Q: An exposed phenylalanine sits beside a glutamate on one helix of the target, a Lacal_2735 family protein from Flavobacteriaceae. The binder is an antibody Fv.

The target sequence is: MNNSQKLLQKKDKLKQKYIQLIEDAYNFRQTDQALSDLKEFEATLILNEINKLMFVVRDTTFALNV

The starting binder is: VH: QVQLQESGPGLVKPSETLSLTCTVSGGSLSPNFPIRGWIRQPPGKGLEWIGSIDGLGRTNYNPSLKSRVTISVDTSKNQFSLKMNSMTAADTAVYYCARLHFVFVEDRDVLGGLVVSYWGQGTLVTVSS VL: QSALTQPPSVSGAPGQRVAISCTGSSANIGAGNGVHWYQQLPRTAPKLLIYGGKKRESGVPDRFSGSQSGTSASLVITGLQPEDEADYFCQSSDLRFGTLVFGTGTKVTVL

How do they meet?

A: VH loops lie against that phenylalanine, Phe41, and the surrounding helices, while VL reaches target Tyr26 and Arg29. Numbering is sequential along each chain. Every structure and binding outcome here is computed, and none is measured. Each variant is compared with the baseline, the best design so far.

Q: How is binding affected by VH p.Arg36Tyr with VH p.Gly55Phe?

A: Negatively, by prediction. In the baseline, Arg36 in CDR-H1 grazes target Asp37, and Gly55 in CDR-H2 grazes target Phe41 and Thr44. With both aromatic rings added, no reliable pose emerges, and neither swap can be singled out.

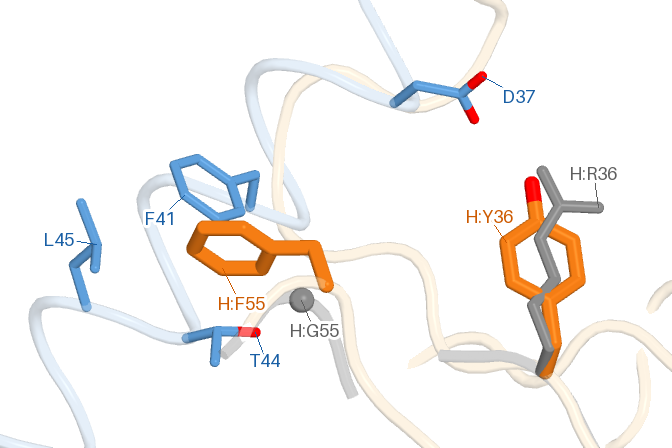
VH p.Gly55Phe and p.Arg36Tyr are overlaid on the earlier pose near Asp37, Phe41, Thr44 and Leu45, with old side chains gray, new ones orange and target residues blue. Here and below, any dashes link polar atoms that lie close in one sampled model; the text follows the consensus of the predictions, so the two can differ.

Q: Does binding get worse or better with VH p.Gly55Asp alone?

A: Worse, the prediction says. Glycine's light touch on the target gives way to an uncertain pose. Since aspartate is fairly small, the loop may need glycine's backbone freedom, or lack room for a side chain.

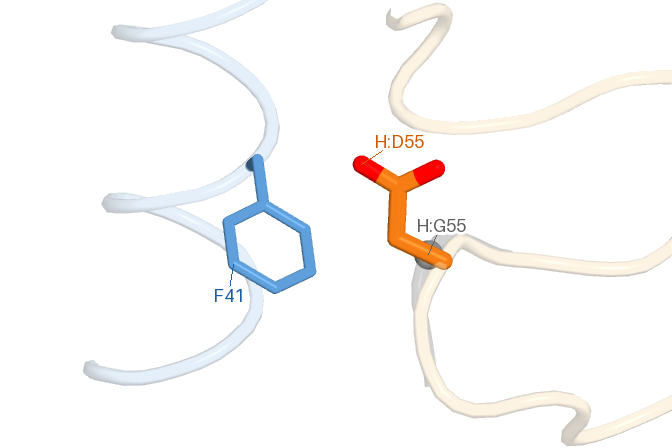
VH p.Gly55Asp is overlaid on the earlier pose beside target Phe41.

Q: Does VH p.Leu56Phe impair binding?

A: Yes, predicted binding is impaired. Leu56 in CDR-H2 nestles against target Thr44, Leu45 and Asn48, whereas the variant has no dependable placement. A flat ring probably fits this patch less well than branched leucine.

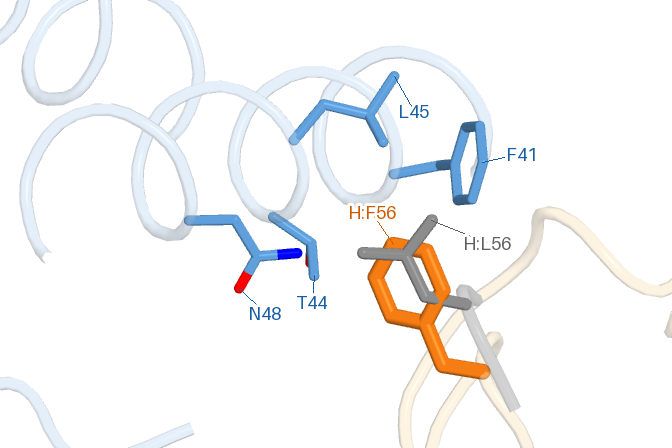
VH p.Leu56Phe is shown with target Phe41, Thr44, Leu45 and Asn48.

Q: Would VH p.Phe102Asn with VH p.Ser117Val bind better or worse than the baseline?

A: Better, as modelled, and both CDR-H3 swaps carry forward. Phe102 rests on target Ile22 and Val66. Asn102 keeps Ile22 and hydrogen-bonds to target Tyr18 and Glu40, with its backbone also bonding to Glu40. An amide can both donate and accept, which plausibly suits these polar partners. Val117 also lies against target Tyr26, which serine only brushes, so the credit cannot be divided.

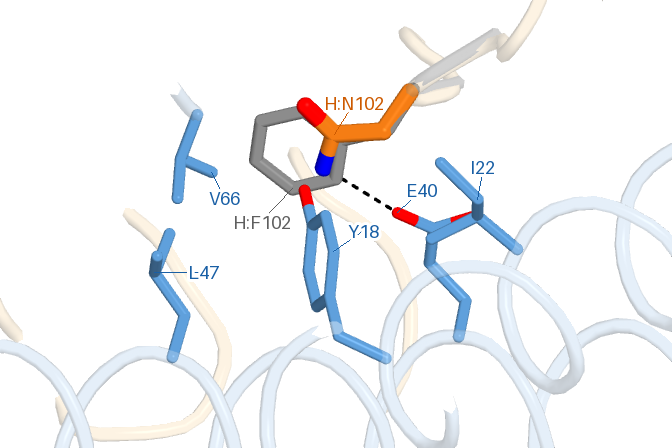
VH p.Phe102Asn is shown with target Tyr18, Ile22, Glu40, Leu47 and Val66.

Q: What would you anticipate from VH p.His101Arg?

A: A steep decline in predicted binding. His101 in CDR-H3 leans on target Tyr26 and hydrogen-bonds to Glu40. Arginine could in principle pair with that glutamate, yet no trustworthy pose forms. It may be too long for the space.

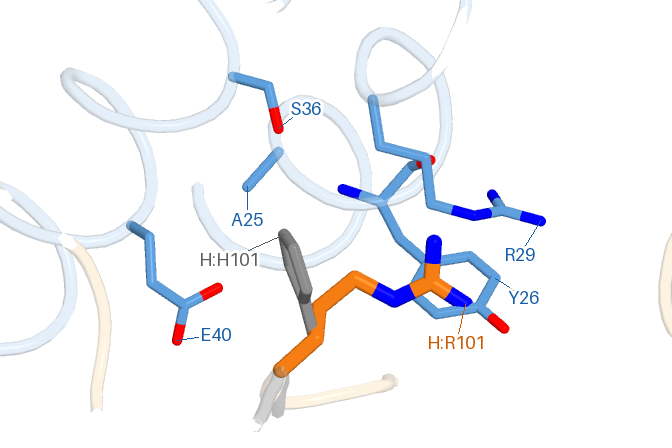
VH p.His101Arg is overlaid on the earlier pose near target Tyr26, Arg29 and Glu40.

Q: Would you expect VH p.Phe33Pro with VH p.Asp54Asn to destabilise the complex?

A: No, computed stability stays about the same, and the baseline stands. Phe33 in CDR-H1 covers target Asp37, Leu38 and Phe41, while proline only skims Phe41. In CDR-H2, position 54 trades packing on target Thr44 for packing and a hydrogen bond to the backbone of Val66. The pose shifts and VH Asn32 takes over phenylalanine's partners, perhaps offsetting the loss.

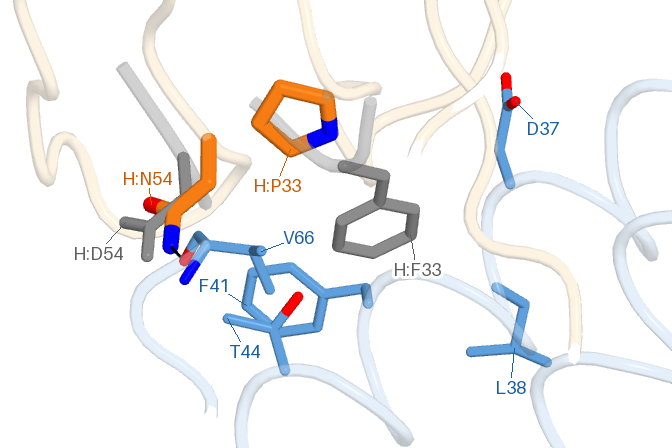
VH p.Phe33Pro and p.Asp54Asn are shown with target Asp37, Leu38, Phe41, Thr44 and Val66.

Q: How is binding affected by VH p.Asn32Tyr, p.Leu111Ile and p.Gly113Pro together?

A: Positively, by prediction, and all three join the baseline. Asn32 has no steady partner, whereas tyrosine lies on target Leu38 and Phe41, as VH Phe33 lets go of Asp37 and Leu38. In CDR-H3, Leu111 touches target Asn65, while isoleucine settles among Lys15, Tyr18, Leu47 and Ile50. Position 113 has no lasting contact either way, though proline may stiffen the loop. Burying nonpolar surface plausibly helps, but no swap is isolated.

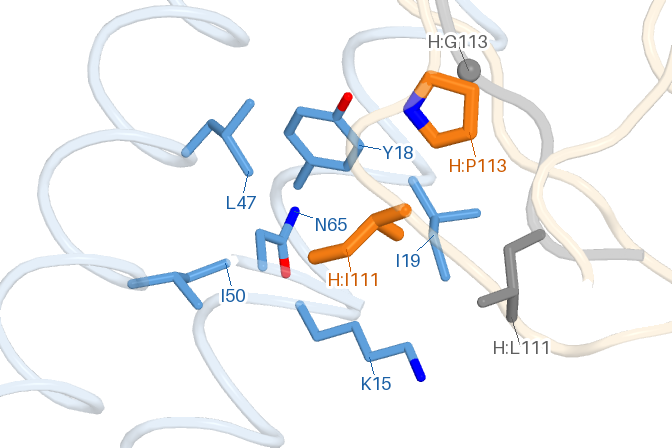
VH p.Leu111Ile and p.Gly113Pro are shown near target Lys15, Tyr18, Leu47 and Ile50, with the old binder overlaid on the new pose.

Q: Does binding get worse or better with VL p.Leu95Met?

A: Much worse, the prediction says. Leu95 in CDR-L3 has no stable target contact, and methionine reaches Val66, the target's last residue. Meanwhile VH Asp109 loses a backbone hydrogen bond to target Lys15, and VH Val117 leaves Arg29. These changes do not clearly explain so large a drop.

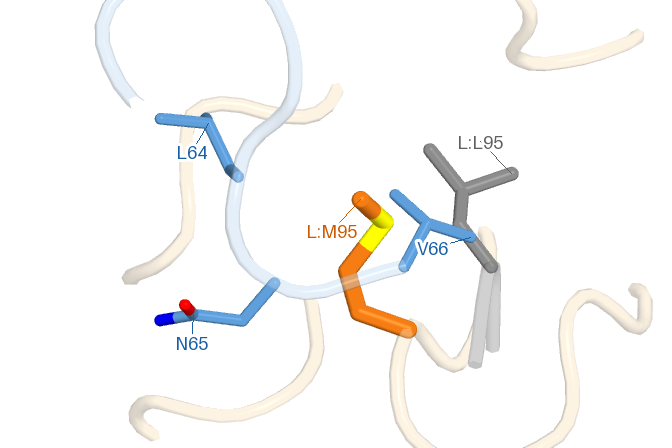
VL p.Leu95Met is shown with target Leu64, Asn65 and Val66.

Q: Does VL p.Glu57Asp impair binding?

A: No, predicted binding is left intact, and the baseline keeps glutamate. Both acids form a salt bridge from CDR-L2 to target Arg29, and aspartate adds a hydrogen bond to Tyr26. Charge seems to matter more here than length.

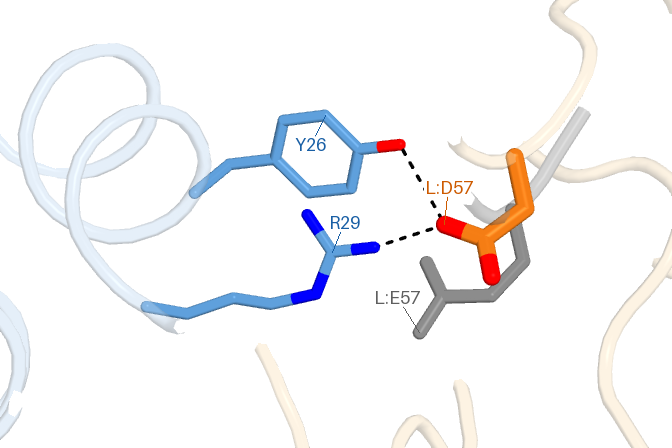
VL p.Glu57Asp is shown with target Tyr26 and Arg29.

Q: Would VH p.Ile111Leu, VH p.Val117Thr and VL p.Glu57Lys together bind better or worse than the baseline?

A: Far worse, as modelled, with no credible pose. The baseline has Ile111 in its nonpolar niche and both Val117 and Glu57 against target Arg29. Lysine would replace the salt bridge with like charges, a plausible cause, though the reshaped 111 and more polar 117 may contribute.

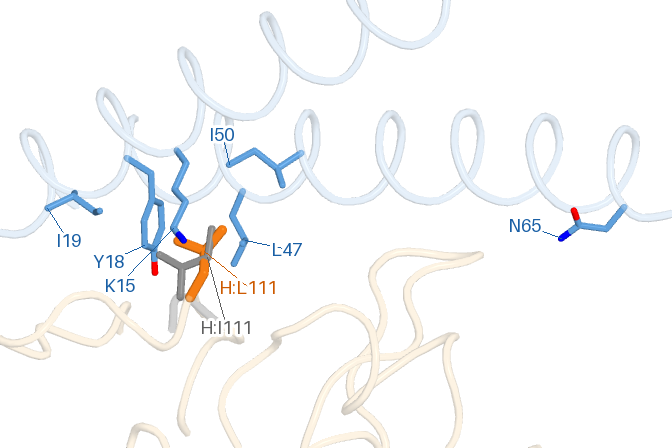
VH p.Ile111Leu is shown with target Lys15, Tyr18, Leu47 and Ile50.

Q: What would you anticipate from VH p.Ser30Ala?

A: Essentially no change in predicted binding, so serine stays. Ser30 in CDR-H1 touches target Asp37 and alanine does not, suggesting that this contact contributes little.

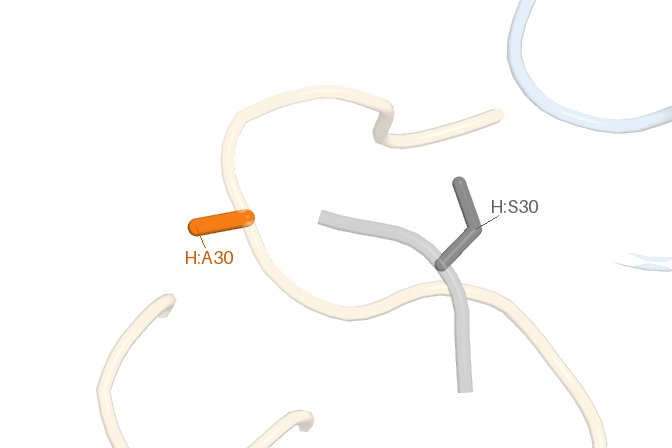
VH p.Ser30Ala is shown with the old binder overlaid on the new pose and no target residue near enough to draw.

Q: Would you expect VH p.Ser30Thr, VH p.Gly55Arg and VL p.Tyr51Leu together to destabilise the complex?

A: Yes, the modelled complex is severely destabilised. In the baseline, Ser30 meets target Asp37, Gly55 skims Phe41, and framework Tyr51 rests on Tyr26. The variant finds no convincing pose. Losing glycine is a suspect, given the earlier swaps there, but the other two are not cleared.

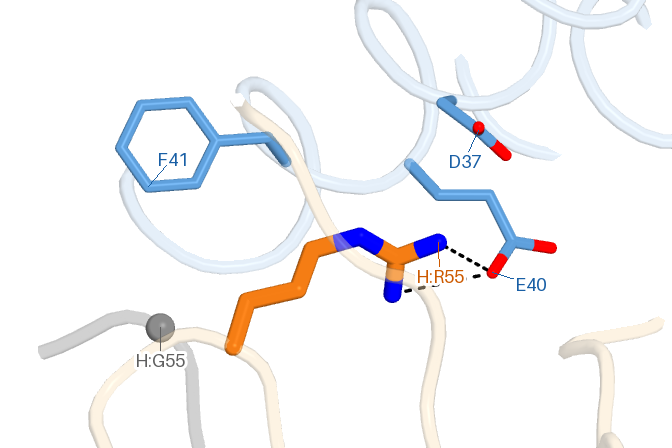
VH p.Gly55Arg is shown with target Asp37, Glu40 and Phe41.

Q: How is binding affected by VH p.Asn102Ile, VL p.Glu57Gly and VL p.Leu95Glu together?

A: Very negatively, by prediction, and the pose becomes uncertain. Isoleucine's side chain cannot make asparagine's hydrogen bonds to target Tyr18 and Glu40, and glycine cannot pair with Arg29. Position 95, without a steady partner in the baseline, gains a charge. Any of these could contribute.

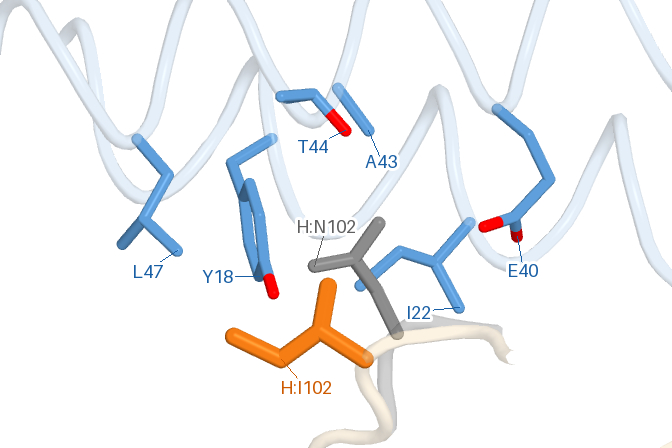
VH p.Asn102Ile is overlaid on the earlier pose near target Tyr18, Ile22, Glu40 and Thr44.

Q: Does binding get worse or better with VH p.Ile111Val, VH p.Tyr118Trp and VL p.Glu57Ala together?

A: Much worse, the prediction says, with no reliable placement. Valine offers less to fill Ile111's niche. Tryptophan adds bulk where Tyr118 in CDR-H3 brushes target Arg29 and Gln33, and alanine removes the acid facing Arg29. Their effects cannot be separated.

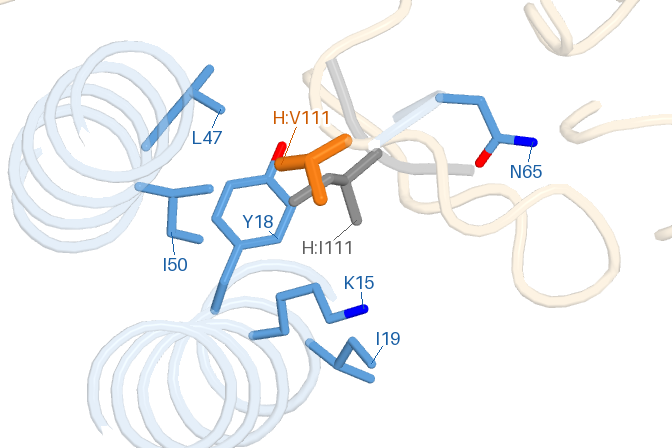
VH p.Ile111Val is shown with target Lys15, Tyr18, Leu47 and Ile50.

Q: Does VH p.His101Asn impair binding?

A: No, it improves predicted binding and becomes the baseline. Histidine by now only packs against target Glu40, while asparagine both packs and hydrogen-bonds there. VH Asn102 gains a bond to target Thr44, and VH Pro34 meets Asp37 and Glu40, though VH Val117 leaves Arg29. Given arginine's result, a compact hydrogen-bond donor seems to fit best.

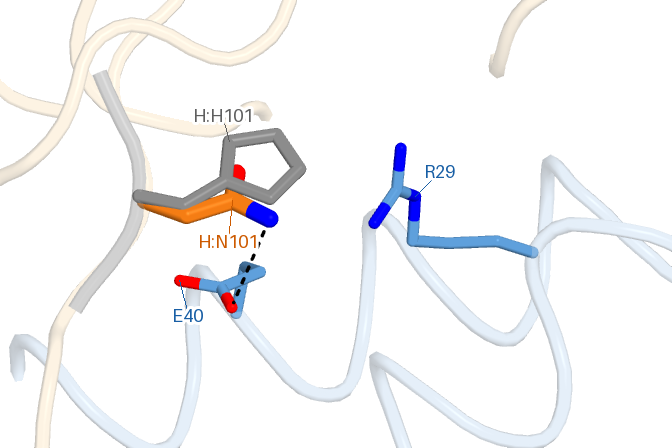
VH p.His101Asn is shown with target Arg29 and Glu40.

Q: Would VH p.Asn102Arg, VH p.Gly112Leu and VL p.Tyr51Phe together bind better or worse than the baseline?

A: Far worse, as modelled. Arg102 forms a salt bridge with target Glu40 and keeps the Thr44 bond, but loses asparagine's hydrogen bonds to Tyr18 and Glu40. Leu112 in CDR-H3 and Phe51 turn glancing touches into packing on target Leu47 and Tyr26, respectively. The pose shifts, and VH Asn101 stops packing on Glu40. The added bulk may displace a well-fitted loop.

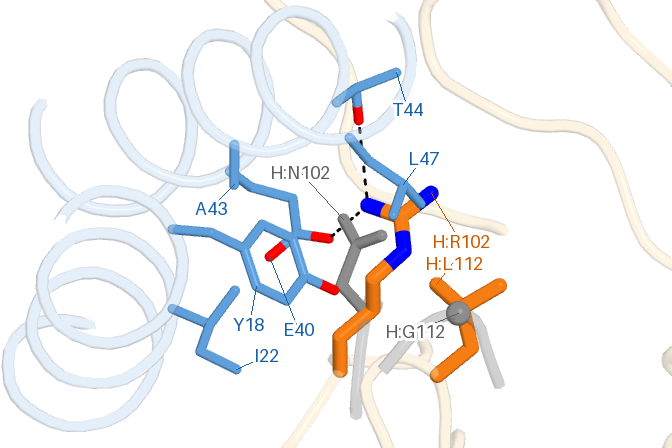
VH p.Asn102Arg and p.Gly112Leu are shown with target Tyr18, Ile22, Glu40, Thr44 and Leu47.

Q: Which design is best overall?

A: The one carrying VH p.Asn32Tyr, p.His101Asn, p.Phe102Asn, p.Leu111Ile, p.Gly113Pro and p.Ser117Val, with VL unchanged. It is predicted to bind far better than the start, with a confidently modelled interface.

Its sequence is: VH: QVQLQESGPGLVKPSETLSLTCTVSGGSLSPYFPIRGWIRQPPGKGLEWIGSIDGLGRTNYNPSLKSRVTISVDTSKNQFSLKMNSMTAADTAVYYCARLNNVFVEDRDVIGPLVVVYWGQGTLVTVSS VL: QSALTQPPSVSGAPGQRVAISCTGSSANIGAGNGVHWYQQLPRTAPKLLIYGGKKRESGVPDRFSGSQSGTSASLVITGLQPEDEADYFCQSSDLRFGTLVFGTGTKVTVL

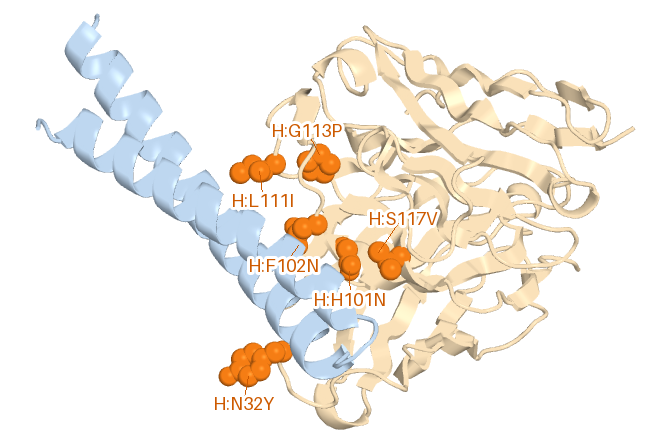
The final complex shows the target in pale blue, the binder in pale orange and the changed side chains as orange spheres.

Q: What does this target want from a binder?

A: The predictions favor compact amides at VH 101 and 102, bonding to target Glu40 and, from 102, to Tyr18 and Thr44. Around them they favor fitted packing: VH Ile111 among target Lys15, Tyr18, Leu47 and Ile50, VH Tyr32 on Phe41, and VH Leu56 on Leu45 and Asn48. Of these, the gains at 32, 102 and 111 come only in combinations.

The favored design also pairs charges: VH Arg99 with target Asp37, VH Asp109 with Lys15, and VL Glu57 with Arg29, where aspartate serves about as well.

The predictions argue against replacing VH Gly55, and against phenylalanine at VH 56, arginine at VH 101 and methionine at VL 95. Every variant lacking the acid at VL 57 or replacing VH Asn102 also fares far worse, although each carries other swaps too.